The target is a restriction endonuclease type IV Mrr domain-containing protein from Gammaproteobacteria.

Target sequence: MVLVEVKKTPAKTGLNTVEDFQEKVEAYRRLFPEKTILPAVLSLGGFTKEAKPFCDAQGIAIAEQIEHY

Starting antibody Fv, with each chain numbered sequentially: VH: EVKLDETGGGLVQPGRPMKLSCVASGFTFSDFLMNWVRQSPEKGLEWVAQILSKFSGYETYYSDSVKGRFTISRDDSKSSVYLQMNNLRVEDMGIYYCTGLWREDDYWGQGTSVTVSS VL: DVVMTQTPLSLPVSLGDQASISCRSSQSDDSRSPVYLLRWYLQKPGQSPKVLIYKASNRASGVPDRFSGSGSGTDFTLKISRVEAEDLGVYFCSQMHSAEITFGGGTKLEIK

The two are predicted to dock like this:
Amino acid sequence: MVLVEVKKTPAKTGLNTVEDFQEKVEAYRRLFPEKTILPAVLSLGGFTKEAKPFCDAQGIAIAEQIEHY
Amino acid sequence: EVKLDETGGGLVQPGRPMKLSCVASGFTFSDFLMNWVRQSPEKGLEWVAQILSKFSGYETYYSDSVKGRFTISRDDSKSSVYLQMNNLRVEDMGIYYCTGLWREDDYWGQGTSVTVSS
Amino acid sequence: DVVMTQTPLSLPVSLGDQASISCRSSQSDDSRSPVYLLRWYLQKPGQSPKVLIYKASNRASGVPDRFSGSGSGTDFTLKISRVEAEDLGVYFCSQMHSAEITFGGGTKLEIK
Repeated sequence: MVLVEVKKTPAKTGLNTVEDFQEKVEAYRRLFPEKTILPAVLSLGGFTKEAKPFCDAQGIAIAEQIEHY
Repeated sequence: EVKLDETGGGLVQPGRPMKLSCVASGFTFSDFLMNWVRQSPEKGLEWVAQILSKFSGYETYYSDSVKGRFTISRDDSKSSVYLQMNNLRVEDMGIYYCTGLWREDDYWGQGTSVTVSS
Repeated sequence: DVVMTQTPLSLPVSLGDQASISCRSSQSDDSRSPVYLLRWYLQKPGQSPKVLIYKASNRASGVPDRFSGSGSGTDFTLKISRVEAEDLGVYFCSQMHSAEITFGGGTKLEIK
């Protein structure tokens, strides 16, 4: 199961946003304990220096740009 | 079996440089962030530096006590993380561990001792 | 900056006793990071720290069930239901906020 959050605004995605996303990931893991959960956050504005280590430690995939072509 | 092996410690005079190395095995090294943590009797366990995985673009982070003097780096082809320490001070002495902080586990090497003596 | 306050600093016990160690994070009450990244370690003499508990309450692989972690928000507790000789050493809590890992000052569990 892939859980993706997409942030299309130019603002950087911060620590509170990725913490809120992790709460959703953990809720899905409790609902579907036999499934592998692949969490990801896509943020057009990128990530703050505070958010990146949290995502890396939790195994949340990140991407900072969406190609337009 | 996960294994982390620190080397490069020893005796150094204040103001001199030293480079620490850590070789990892038993896991896909490039998938995980790595840290250096040091331990002294006076200050206990102290985080020094972090380098993120390739997924996060190898971003680096430093404690305020070492910014501008220390550089963390990694070579995923050698499953290795490094700490270049410049302008060493007496307060930098201690046992230096490389560690991985991962969601369900972390692993620590045995540590390498750094003695800074005038 | 985050400060981890750990109590007591020394905990003398007899074998078979229950032991309880507290850890408090100075991080804001509205953050969930301490729960997700809160860990407990045991360091035995001459060894590196080894993780006992991750995510505040989950036992790491191979950790006996006499160890339990609990807590939420900024207050966390490690309990040992029946202390054995192999449990002696220094216990640390830690959390990661941003990239910074902050450790408690340690609790020495020792025979009285």

All structures and effects on binding described here are computer predictions, not measurements.

## Trial 1: heavy 55, light 98

Tyrosine in place of heavy Phe55, with glycine in place of light Ser98, is predicted to be tolerated. Either ring only grazes target Ile62, while the glycine gives up the serine's packing against target Glu50. That contact appears dispensable, but nothing is gained overall, so the starting design remains the parent.

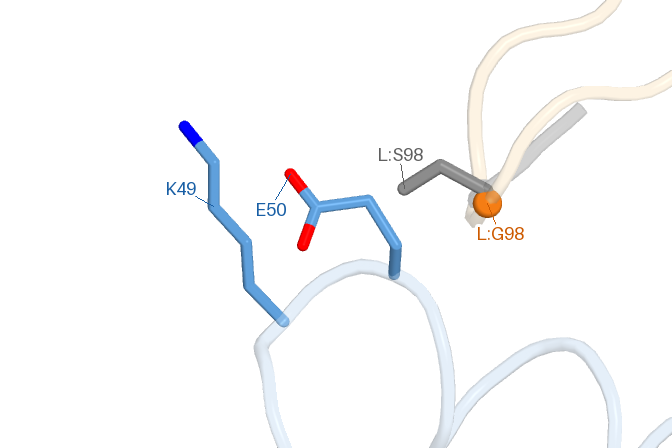
Glycine in place of light Ser98 near target Lys49 and Glu50, with the old side chain gray, the new residue orange and the target blue. The close-ups each come from a single predicted structure, whose polar contacts are dashed; the text goes by what most predictions agree on, which may be fewer bonds.

## Trial 2: heavy 52 and 55

With tryptophan in place of heavy Leu52 and leucine in place of heavy Phe55, the design underperforms badly in silico. No reliable pose emerges. In the parent, heavy Leu52 rests against target Lys52, Pro53 and Asp56, where a bulky indole may not fit, though the second mutation could also contribute.

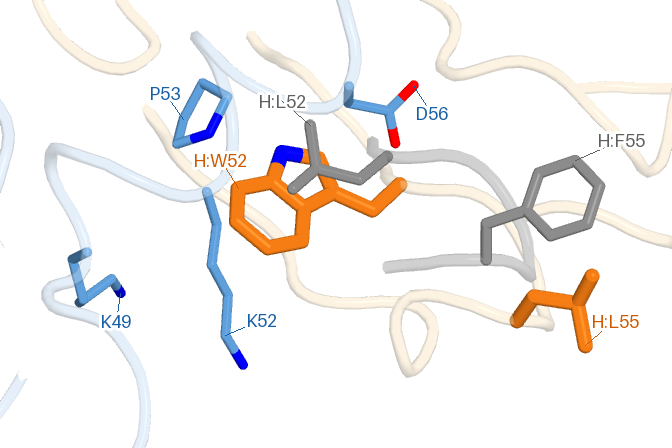
Tryptophan at heavy 52 and leucine at heavy 55, laid onto the parent's pose beside target Lys52, Pro53 and Asp56.

## Trial 3: heavy 102, light 98

Arginine in place of heavy Trp102, with glycine in place of light Ser98, is predicted to be highly advantageous. The tryptophan brushed target Ala57; the arginine also skims Asp56 and Gly59, and neighboring heavy Leu101 now packs against Ala57. These modest changes hardly explain so large a gain. Since the glycine appeared in a neutral pair earlier, the arginine is the likelier cause, perhaps through attraction to the acidic Asp56. Both mutations enter the new parent.

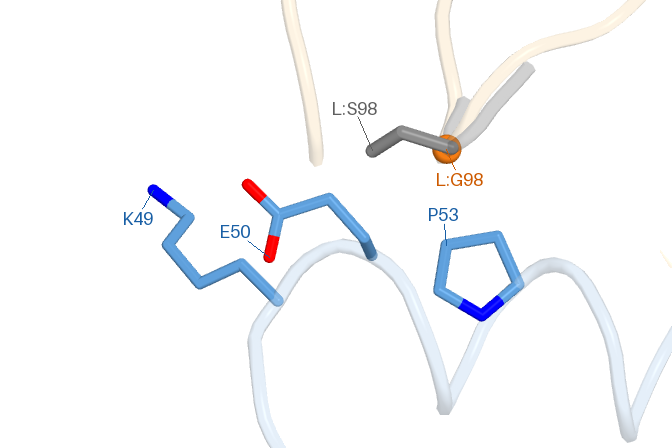
Glycine in place of light Ser98, with target Lys49, Glu50 and Pro53.

## Trial 4: heavy 52, light 31

Threonine in place of both heavy Leu52 and light Ser31 is predicted to be severely damaging. The shorter heavy Thr52 loses the leucine's packing on target Lys52 and Pro53 and scarcely reaches Asp56. Light Thr31 drops the serine's hydrogen bond to target Glu19. Either loss could matter.

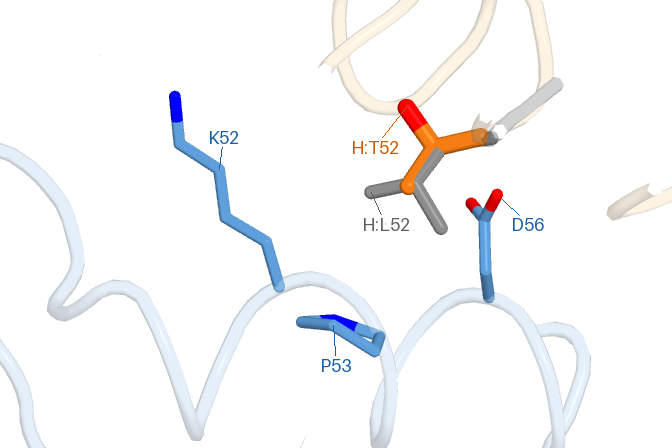
Threonine in place of heavy Leu52, facing target Lys52, Pro53 and Asp56.

## Trial 5: heavy 59 and 102

Serine in place of heavy Glu59 and lysine in place of heavy Arg102 leave the design level with the parent in silico. A hydrogen bond replaces the salt bridge to target Lys52, suggesting that a neutral polar partner can suffice. The lysine preserves the positive charge and light contact at heavy 102. Neither mutation is kept.

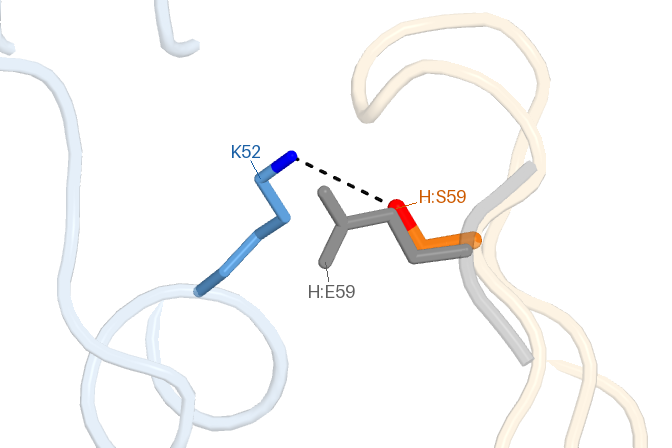
Serine in place of heavy Glu59, beside target Lys52.

## Trial 6: heavy 56 and 103, light 99

This trial puts phenylalanine in place of heavy Ser56, tryptophan in place of heavy Arg103 and methionine in place of light Ala99, and it underperforms by a wide margin in silico. The phenylalanine touches more of the target but cannot make the serine's hydrogen bond to Asp56. The tryptophan trades packing on target Gln58 and Gly59 for Arg29, and the methionine leaves target Pro53 for Lys49. The added hydrophobic bulk seems a poor exchange for the original contacts.

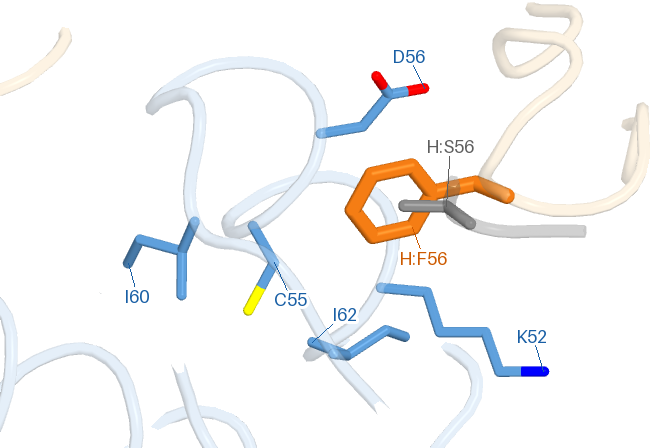
Phenylalanine in place of heavy Ser56, among target Lys52, Cys55, Asp56 and Ile62.

## Trial 7: heavy 56, light 32 and 36

Threonine in place of heavy Ser56, glutamine in place of light Arg32 and aspartate in place of light Tyr36 are together predicted to be damaging. The threonine keeps the hydrogen bond to target Asp56. The neutral glutamine, however, bonds to target Asn16 and forfeits salt bridges to Glu19, Asp20 and Glu23. The aspartate loses the tyrosine's packing on target Gln22 and Glu23, and light Ser33 releases target Glu19. Making this loop more negative probably suits the acidic helix poorly.

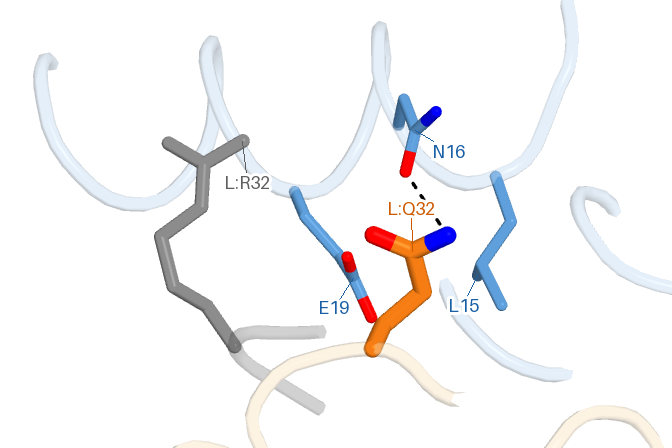
Glutamine in place of light Arg32 near target Leu15, Asn16 and Glu19, with the parent laid onto the new pose.

## Trial 8: heavy 102 and 103, light 36

A variant with tyrosine in place of heavy Arg102, isoleucine in place of heavy Arg103 and phenylalanine in place of light Tyr36 underperforms heavily in silico. It has no dependable pose, so new contacts cannot be read. Removing two positive charges from the heavy chain's third binding loop is one possible cause.

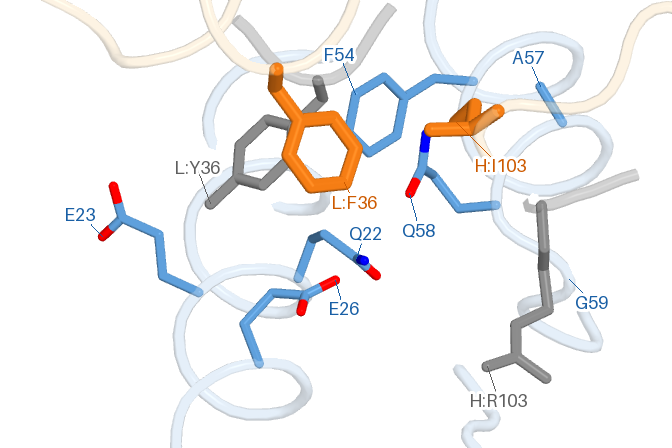
Phenylalanine at light 36 and isoleucine at heavy 103, laid onto the parent's pose near target Gln22, Glu23, Phe54 and Gln58.

## Trial 9: heavy 33 and 53

Alanine in place of heavy Leu33, with arginine in place of heavy Ser53, is predicted to be very damaging. The arginine gains a salt bridge to target Asp56 and a hydrogen bond to the Ile60 backbone. Yet the alanine barely reaches Asp56, and heavy Ser56 also stops packing there. A close fit around this target aspartate may matter more than an added opposite charge.

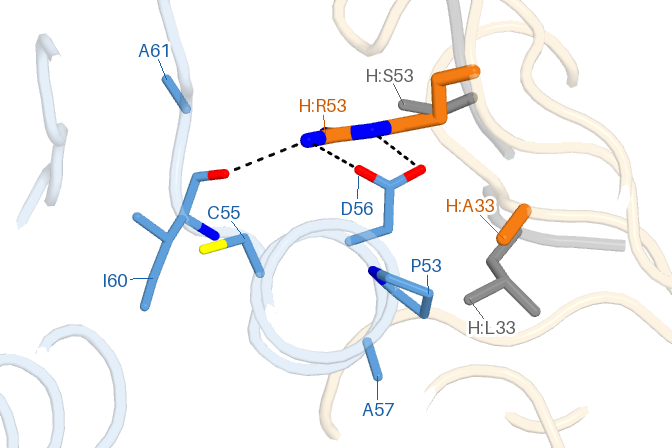
Arginine at heavy 53 and alanine at heavy 33, around target Asp56, Ala57 and Ile60.

## Trial 10: heavy 33 and 52, light 31

With glycine in place of heavy Leu33, alanine in place of heavy Leu52 and asparagine in place of light Ser31, the design sharply underperforms in silico. Both leucines' packing on the target helix bearing Asp56 all but vanishes, and the asparagine fails to retain the bond to target Glu19. Larger and smaller replacements at heavy 52 have now fared poorly, hinting that leucine is well sized, although none was tested alone.

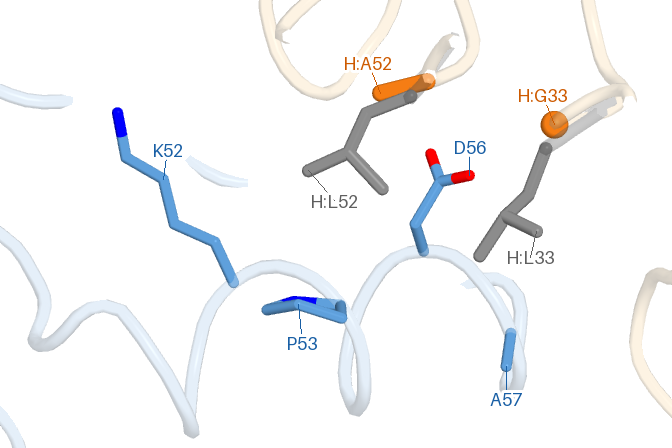
Alanine at heavy 52 and glycine at heavy 33, opposite target Lys52, Pro53, Asp56 and Ala57.

## Trial 11: heavy 103, light 32 and 36

Tyrosine in place of heavy Arg103, lysine in place of light Arg32 and serine in place of light Tyr36 make a combination predicted to be damaging. The new tyrosine removes a like-charge encounter with target Arg29 and hydrogen-bonds to it and to Glu26. But the lysine keeps salt bridges only to target Asp20 and Glu23, losing Glu19, and the serine no longer packs on Gln22 or Glu23. These light-chain losses may outweigh any heavy-chain benefit.

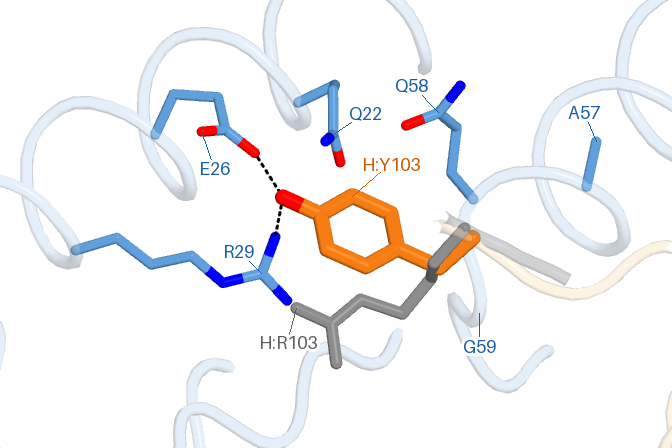
Tyrosine in place of heavy Arg103, with target Glu26, Arg29, Ala57 and Gln58.

## Trial 12: heavy 58, light 97

Leucine in place of heavy Tyr58 and lysine in place of light His97 are predicted to be tolerated. Heavy 58 makes no lasting target contact either way, and the lysine loses only a glancing touch on target Leu15. Both positions appear peripheral, and the parent stands.

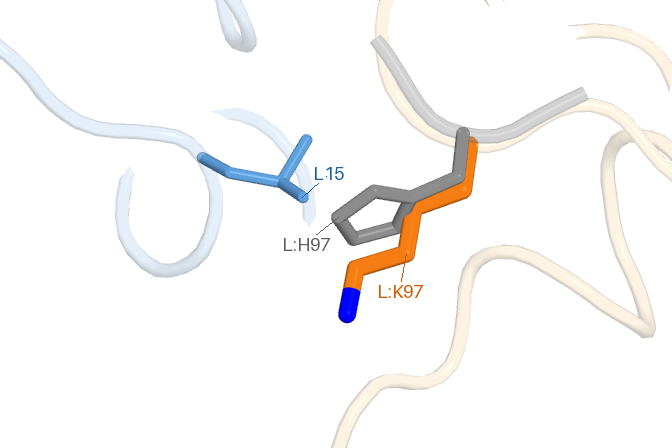
Lysine in place of light His97, with target Leu15.

## Trial 13: heavy 59, light 37

Given aspartate in place of heavy Glu59 and phenylalanine in place of light Leu37, the design outperforms the parent in silico. The shorter acid keeps the salt bridge to target Lys52. Where the leucine met only target Phe54, the ring also covers Ala57 and Gln58. Nearby, light Tyr36 gains packing on target Glu19, and light Arg32 bonds to the target's Asn16 backbone. Fuller packing plausibly explains the gain, and both mutations carry forward.

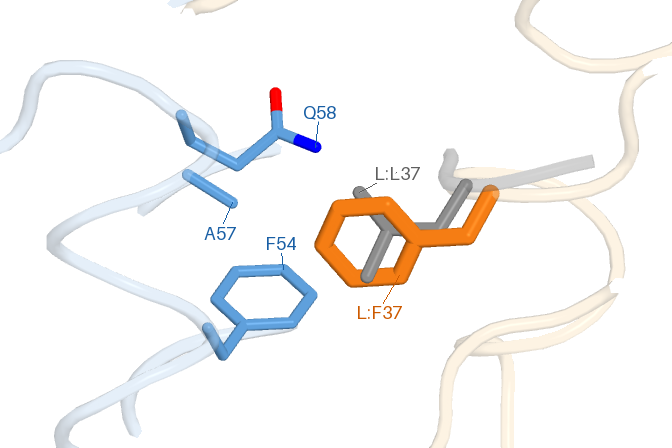
Phenylalanine in place of light Leu37, against target Phe54, Ala57 and Gln58.

## Trial 14: heavy 56 and 102

Arginine in place of heavy Ser56, paired with glycine in place of heavy Arg102, underperforms in silico. The new arginine forms a salt bridge with target Asp56 and bonds to the target backbone. Meanwhile, heavy Leu101 loses the packing on target Ala57 that arrived with heavy Arg102. The flexible glycine may loosen that loop, or the long arginine may fit less well than its contacts suggest.

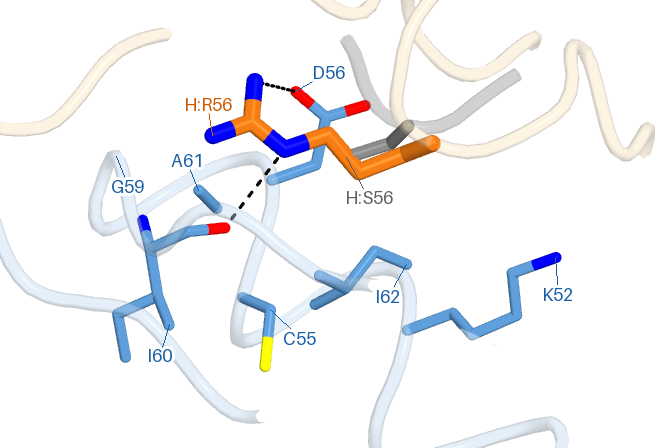
Arginine in place of heavy Ser56, near target Lys52, Asp56, Ile60 and Ile62.

## Trial 15: heavy 55, 56 and 58

Serine in place of heavy Phe55, asparagine in place of heavy Ser56 and glycine in place of heavy Tyr58 are jointly predicted to be advantageous. The asparagine keeps the hydrogen bond to target Asp56 and adds bonds to the backbone of Ile60 and Ile62, a natural role for an amide that both donates and accepts. The other two positions make little or no contact before or after, though they could reshape the loop. All three mutations are kept.

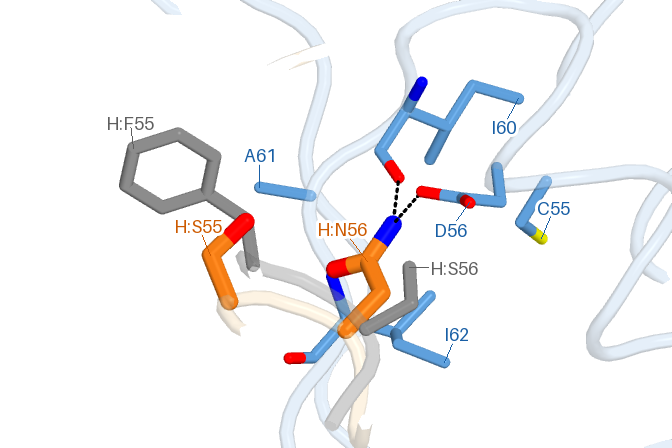
Asparagine at heavy 56 and serine at heavy 55, beside target Asp56, Ile60 and Ile62.

## What the target wants

The last variant is the best overall. It has a confidently modelled interface and far outperforms the starting design in silico.

Final sequence: VH: EVKLDETGGGLVQPGRPMKLSCVASGFTFSDFLMNWVRQSPEKGLEWVAQILSKSNGGDTYYSDSVKGRFTISRDDSKSSVYLQMNNLRVEDMGIYYCTGLRREDDYWGQGTSVTVSS VL: DVVMTQTPLSLPVSLGDQASISCRSSQSDDSRSPVYFLRWYLQKPGQSPKVLIYKASNRASGVPDRFSGSGSGTDFTLKISRVEAEDLGVYFCSQMHGAEITFGGGTKLEIK

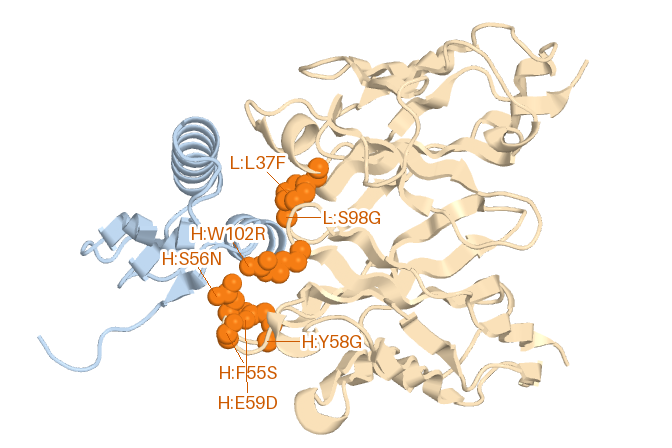
The final complex, with the target pale blue, the binder pale orange and side chains that differ from the start as orange spheres.

Because the mutations came in groups, individual preferences remain inferences. Around target Pro53, Asp56 and Ala57, the predictions favor leucines at heavy 33 and 52 and compact hydrogen-bonding residues, serine and asparagine, at heavy 53 and 56. They favor a polar or acidic heavy 59 opposite target Lys52, and a positive charge at heavy 102. Heavy Arg103 stays, holding a backbone bond to target Ala57.

On the light chain, they favor Arg32 against the target's acidic Glu19, Asp20 and Glu23, flanked by Ser31 and Ser33 bonding to Glu19. Aromatic rings at light 36 and 37 cover target Phe54. Heavy 55 and 58 and light 97 and 98 appear more permissive.

The predictions argue against resizing the two leucines, crowding target Asp56 with large side chains, or stripping charge and aromatic packing from the light-chain loop. An extra salt bridge alone is no assurance of better predicted binding.